A histidine flanked by greasy side chains and arginines marks a helical binding site on the chaperone modulatory protein CbpM from Alphaproteobacteria, the target of this 67-residue minibinder. All structures here are predicted, and binding effects are computed from them rather than measured.

Target sequence: MTLTEEELIKTISRLTSDRLSDYLAAEIVIPEHSDRGLVYQSIDVARLELACELHEQYDMEADALSMMISLIDQMHGLRAELREVLGAVEAQPEPVRQQMIEVISTARLHRR

Starting binder: NNQDFIEYLKTILPVLKPIYKLQKKKVKRAIDNGDDEDEVDKEKDKAINLGIFIKRVKKQIKELEAQ

Predicted structure:
Amino acid sequence: MTLTEEELIKTISRLTSDRLSDYLAAEIVIPEHSDRGLVYQSIDVARLELACELHEQYDMEADALSMMISLIDQMHGLRAELREVLGAVEAQPEPVRQQMIEVISTARLHRR
Amino acid sequence: NNQDFIEYLKTILPVLKPIYKLQKKKVKRAIDNGDDEDEVDKEKDKAINLGIFIKRVKKQIKELEAQ
Repeated sequence: MTLTEEELIKTISRLTSDRLSDYLAAEIVIPEHSDRGLVYQSIDVARLELACELHEQYDMEADALSMMISLIDQMHGLRAELREVLGAVEAQPEPVRQQMIEVISTARLHRR
Repeated sequence: NNQDFIEYLKTILPVLKPIYKLQKKKVKRAIDNGDDEDEVDKEKDKAINLGIFIKRVKKQIKELEAQ
């Protein structure tokens, strides 16, 4: 699903053209170029909805929103990397997988 | 893709839930303190909006996972 700016503003009731302009300048979202002009993906809609909600709840402006959305994006990326590592572990033969699980479990126990 | 989007939605839920809890506490304090009705209503609206947003995110996750 991709949306133009017009569709985006219709979809997100608290988003205005001015607010979107601020968020673009702060790189909270980075649209794609298409034959329809600039378009936004579903994940960008979620970013913008979150940004609008934090603005409403805390008077959070573009500077603080950029930092918060960046941290959430970094967390999202780390979760994706963890899924890749876990997938590689699951692909191993059972003896290797079990040994890896035992090492991880021991490390977590000592960290507490 | 849909899996990346689902995981992003799952990343933001734990951000939203504590905010919602805190906002509900703010509403209770405003009522207990006898704050102005307009201020209490403003805080209630914030809580309502967070609840709606959380429900929407949960619904999106459920619908996308069913595909």

The binder's first helix sets Tyr8 against that histidine, His76, while its Glu7 pairs with target Arg79 and Arg83. Its second helix rests Phe53 on target Glu49, Leu50 and Glu53. This design is the first incumbent, the best so far, from which each mutant is made and against which it is judged.

What does Asn1→Ser + Glu7→Asn + Phe53→Lys do for the binder? Computed binding drops sharply, and no reliable pose emerges. Position 1 lies in a loop without lasting target contact, but the other changes remove Glu7's salt bridges and Phe53's ring. Either loss could contribute.

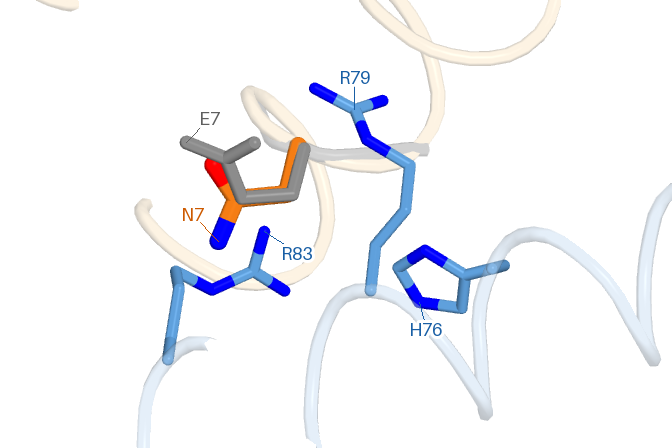
Glu7→Asn is shown with target His76, Arg79 and Arg83, with the old side chain gray, the new one orange and target residues blue. Each close-up shows one of several predicted models, with close polar atoms joined by dashes; some don't hold up in repeat predictions, and the text doesn't count them.

How does Lys46→Leu + Asn49→Phe + Leu50→Tyr fare on the second helix? The calculation strongly disfavors it and cannot place the binder with confidence. Lys46 and Leu50 both lean on target Gln57 in the incumbent, while Asn49 grazes target Arg14 and Glu53. This polar patch may be a poor home for bulky, greasy replacements.

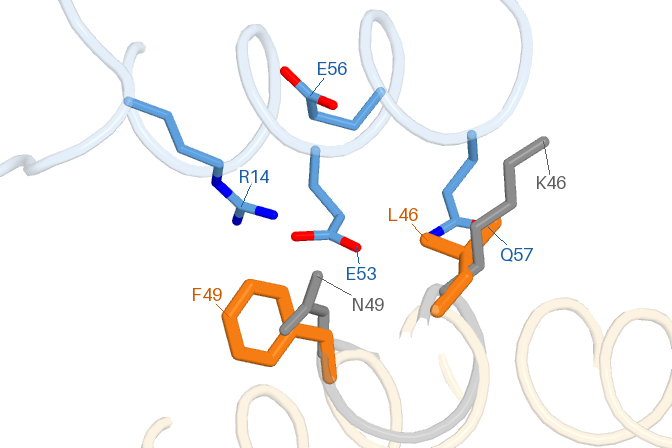
Asn49→Phe and Lys46→Leu are laid onto the earlier pose beside target Arg14, Glu53, Glu56 and Gln57.

What about Phe5→Leu, early in the first helix? It is predicted to boost binding and becomes the incumbent. Leucine touches target Ser42 and Ile43 just as the ring did. Elsewhere, binder Tyr8, Gln23 and Asn49 gain contacts with target Asp73, Tyr58 and Gln57, respectively, though binder Lys46 loses its hydrogen bond and binder Leu50 leaves target Glu53. The smaller side chain may let the helices settle differently.

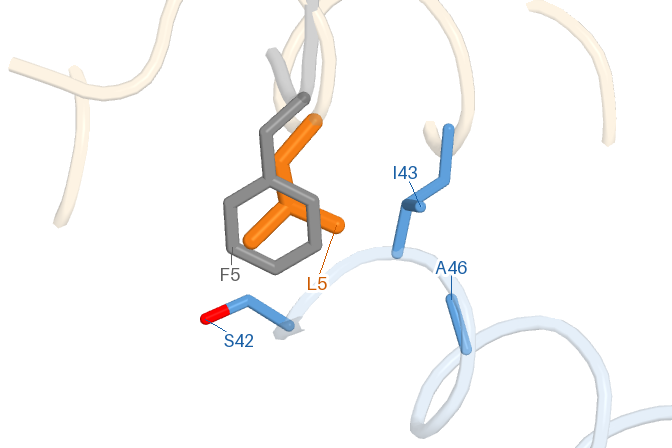
Phe5→Leu is shown with target Ser42, Ile43 and Ala46.

What happens with Tyr8→Ser? The change is computed to be highly unfavorable, leaving no trustworthy pose. Tyrosine nestles among target Ile43, Ala46, Arg47, Ile72 and His76 and hydrogen-bonds to Asp73. Serine keeps a hydroxyl but is probably too short to fill that pocket.

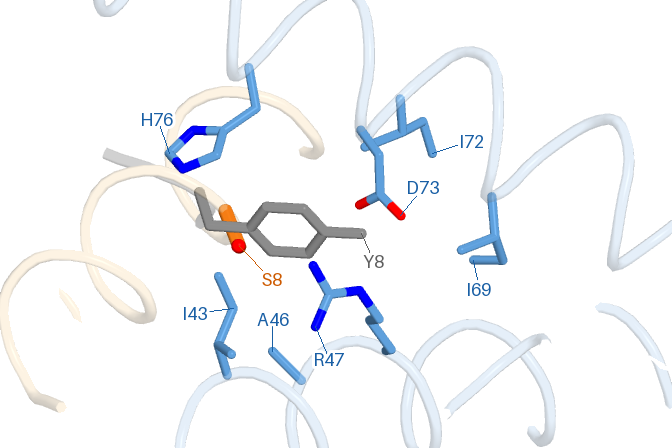
Tyr8→Ser is laid onto the earlier pose among target Ile43, Ala46, Arg47, Ile72, Asp73 and His76.

And with the longer side chain of Tyr8→Arg? Again computed binding falls steeply and the pose is uncertain. Arginine could in principle pair with target Asp73, but it brings positive charge near target Arg47 and lacks the aromatic ring. Length alone seems insufficient.

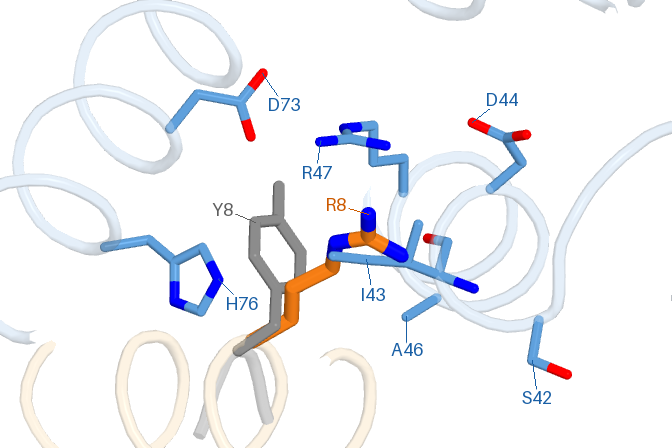
Tyr8→Arg is laid onto the earlier pose near target Ile43, Arg47, Asp73 and His76.

Does Asp45→Asn, on the second helix, make a difference? Predicted binding is essentially unchanged, so the incumbent stays. Either side chain merely brushes target Gln57, suggesting that this charge matters little.

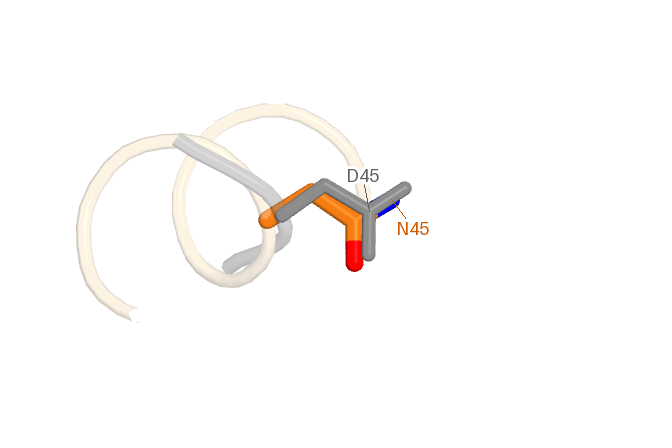
Asp45→Asn is shown with no target residue close enough to draw.

Where does Glu7→Asn + Lys46→Arg + Arg56→Lys lead? The calculation finds it about even, and it is not kept. Asn7 still touches target Arg83 but forms no salt bridges. Arg46 hydrogen-bonds to the backbone of target Gln57 and lies against Tyr58, while Lys56 preserves a salt bridge to target Glu49. Gains and losses may cancel.

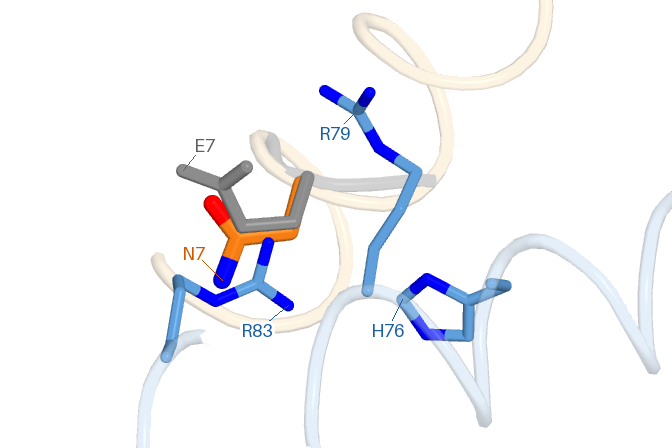
Glu7→Asn appears beside target His76, Arg79 and Arg83.

What is the effect of Phe53→Asn alone? It is predicted to diminish binding greatly. Asparagine hydrogen-bonds to target Glu53 but gives up the ring's contacts with target Glu49 and Leu50, and binder Val15, Gln23 and Asn49 lose contacts too. A polar bond apparently cannot replace hydrophobic cover here.

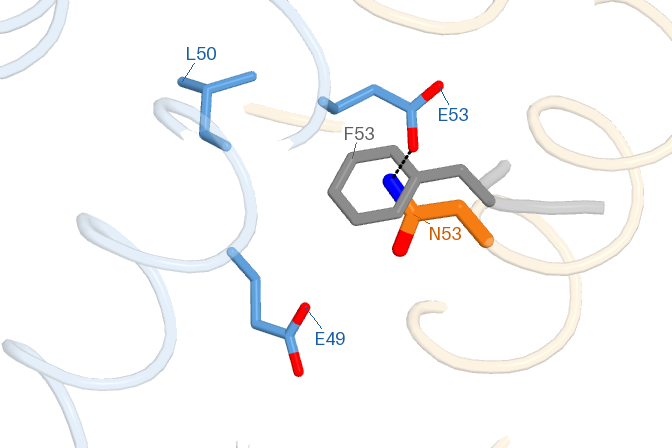
Phe53→Asn is shown with target Glu49, Leu50 and Glu53.

How does Leu9→Trp + Lys10→Leu + Asn49→Tyr compare? It is disfavored by the calculation. Trp9 presses on target Ala46, which leucine only grazed, while positions 10 and 49 keep similar contacts. However, binder Leu5, Val15 and Gln23 lose their links to target Ile43, Ile72 and Tyr58. Although binder Ile12 now reaches Ile72, the added bulk may unsettle the first helix.

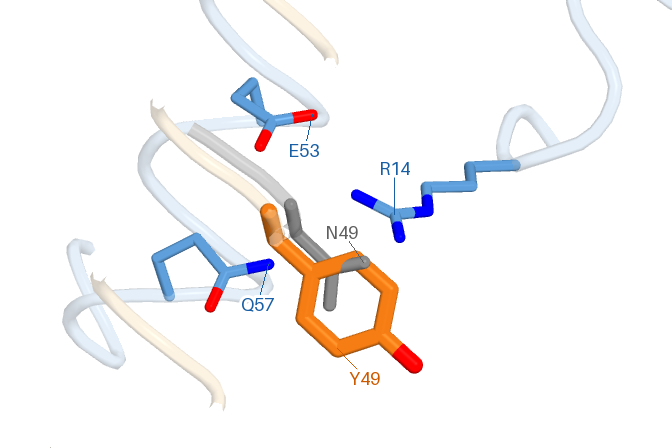
Asn49→Tyr is shown with target Arg14, Glu53 and Gln57.

What comes of Leu9→Lys + Pro18→Glu + Lys46→Arg? Computed binding rises sharply, and all three changes enter the incumbent. Arg46 hydrogen-bonds to the backbone of target Gln57, a residue that lysine only skimmed. Lys9 sits loosely near target Ala46 and Glu49, and position 18 has no lasting target contact, though replacing proline may steady the helix. The contacts alone do not explain so large a gain.

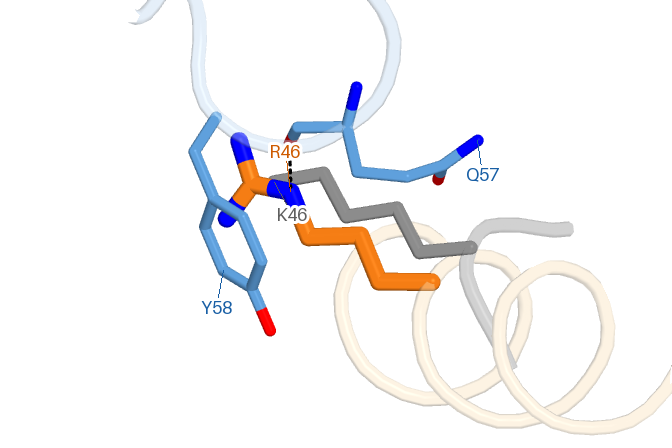
Lys46→Arg is shown with target Gln57 and Tyr58.

How does the second helix take Arg46→Ile + Arg56→Tyr + Gln60→Met? This mutant is heavily disfavored by the calculation, with no dependable pose. Isoleucine's side chain cannot make arginine's hydrogen bond to target Gln57, and the other changes put less polar groups near target Glu53 and Glu49. Any of these could be responsible.

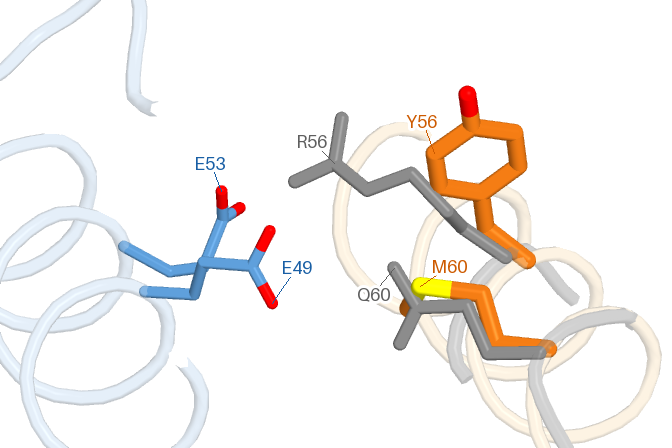
Arg56→Tyr and Gln60→Met are laid onto the earlier pose beside target Glu49 and Glu53.

Does Glu63→Asp shift anything? Computed binding holds level, and the incumbent keeps Glu63. Neither acid makes a persistent target contact from this far end of the second helix.

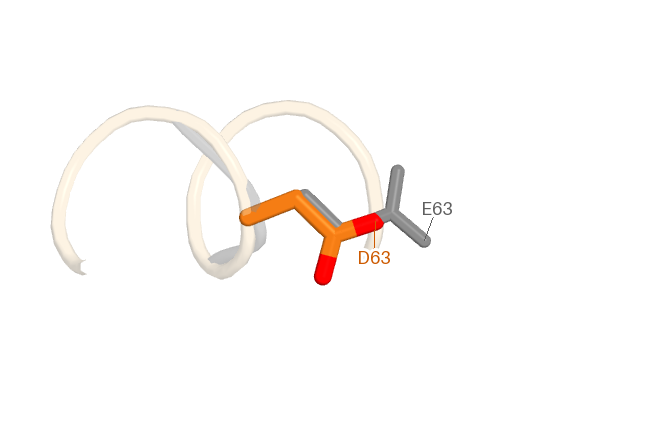
Glu63→Asp is shown with no target residue within drawing range.

What follows from Asp4→Glu + Tyr8→Phe + Arg46→Gln? A large loss of binding is predicted, and the binder's placement becomes uncertain. Each original residue makes a hydrogen bond: Asp4 to target His76, Tyr8 to target Asp73, and Arg46 to target Gln57. Phenylalanine lacks the necessary hydroxyl, but this mutant does not isolate that effect.

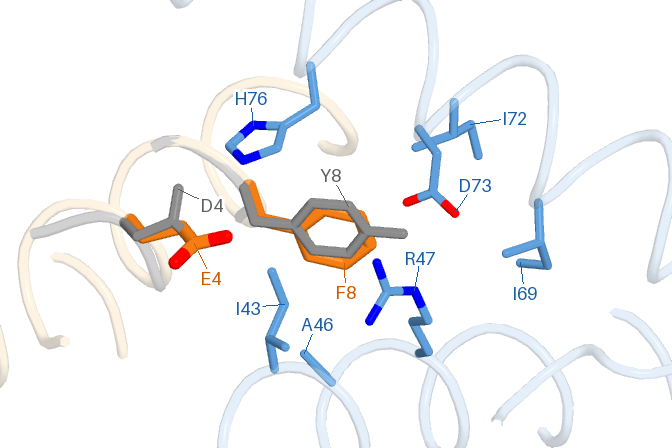
Tyr8→Phe and Asp4→Glu are shown with target Ile43, Arg47, Ile72, Asp73 and His76.

What about Asp4→Ser + Leu5→Tyr + Lys10→Trp? The combination is computed to be very unfavorable. Ser4 loses the hydrogen bond to target His76, Tyr5 leaves target Ile43 for Val45, Ala46 and a hydrogen bond to Glu49, and Trp10 only grazes target Arg79, as lysine did. Binder Tyr8, Ile12 and Val15 also shed contacts, suggesting a displaced helix.

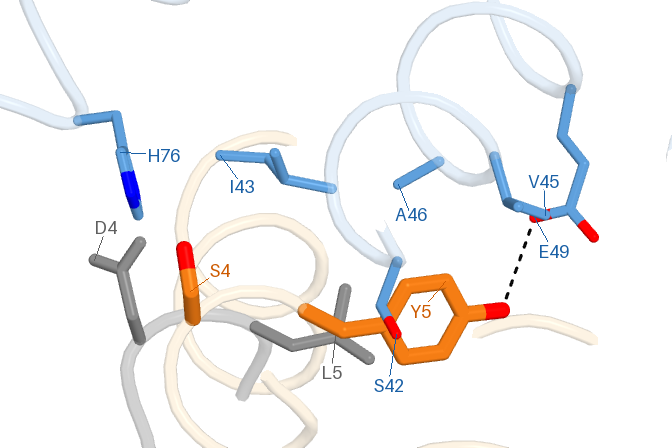
Leu5→Tyr and Asp4→Ser are shown with target Ser42, Ile43, Val45, Ala46, Glu49 and His76.

How does the first helix take Glu7→Asn + Pro14→Ile + Ile19→Met? The calculation favors this mutant, which becomes the incumbent. Ile14 meets target Met75 and Arg79 where proline had no lasting contact, and Met19 reaches target Leu54 as well as Tyr58. Asn7 gives up the salt bridges but stays against target Arg83. Wider hydrophobic contact, perhaps with a more regular helix, plausibly accounts for the gain.

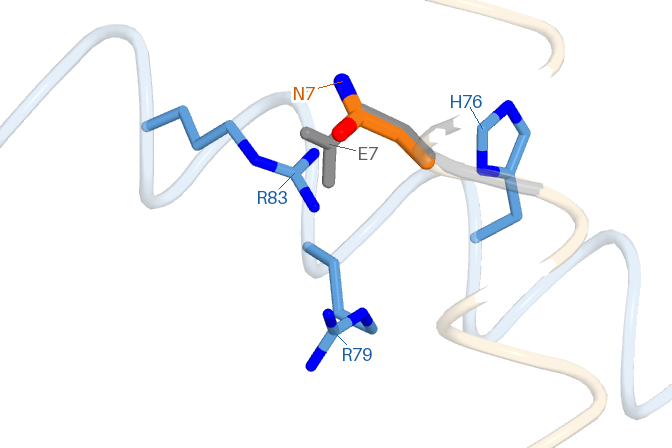
Glu7→Asn is drawn alongside target His76, Arg79 and Arg83.

Where does Asn7→Lys + Asp45→Phe + Phe53→Ile land? Computed binding goes far down. Lys7 puts positive charge beside target Arg83, Phe45 finds no steady partner, and Ile53 keeps target Glu53 but loses target Leu50. Repulsion and lost packing are both likely costs, despite a salt bridge gained between binder Arg56 and target Glu53.

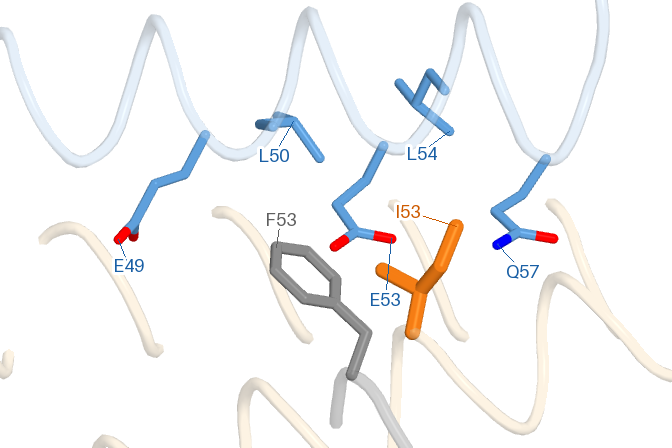
Phe53→Ile is shown with target Glu49, Leu50, Glu53, Leu54 and Gln57.

What does Lys9→Ile do? It is computed to be roughly neutral, so Lys9 stays. In this incumbent the lysine forms a salt bridge with target Glu49, whereas isoleucine just brushes target Ala46, which binder Ile12 now contacts. The bridge seems dispensable, or else the new packing offsets its loss.

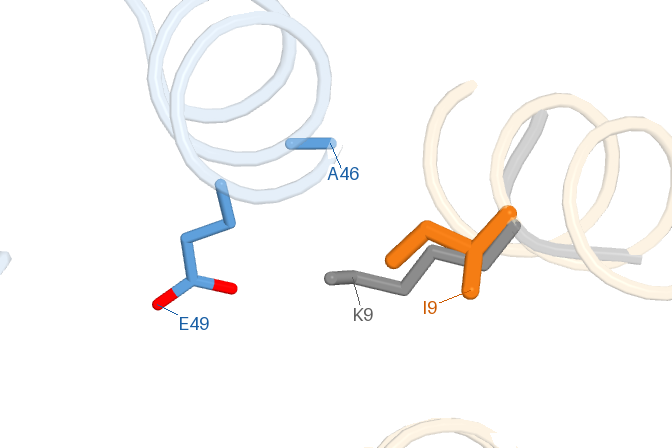
Lys9→Ile is shown with target Ala46 and Glu49.

The best design overall carries Phe5→Leu + Glu7→Asn + Leu9→Lys + Pro14→Ile + Pro18→Glu + Ile19→Met + Lys46→Arg. It is predicted to bind far better than the start, with a confidently modelled interface.

Final binder: NNQDLINYKKTILIVLKEMYKLQKKKVKRAIDNGDDEDEVDKEKDRAINLGIFIKRVKKQIKELEAQ

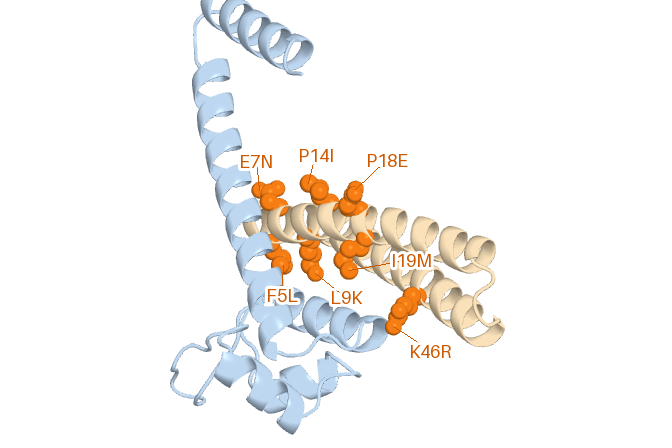
The whole final complex shows the target in pale blue and the binder in pale orange, with side chains that differ from the start as orange spheres.

Against CbpM, the predictions favor two aromatic anchors on the binder: Tyr8 in the pocket beside target Asp73 and His76, and Phe53 over target Leu50 and Glu53. They also prefer leucine to phenylalanine at position 5. The favored design extends a hydrophobic strip through binder Ile12, Ile14, Val15 and Met19, covering target Leu50, Met75, Ile72, Leu54 and Tyr58. Around it, binder Asp4, Thr11, Gln23 and Arg46 hydrogen-bond to target His76, Arg79, Tyr58 and Gln57, respectively, although no single change tests this strip or rim.

Salt bridges from positions 7 and 9 appear optional. The predictions argue most clearly against trading either anchor for a nonaromatic polar residue and, more tentatively, against positive charge beside target Arg83, greasy replacements at binder position 46 and extra bulky rings along the edge of the interface.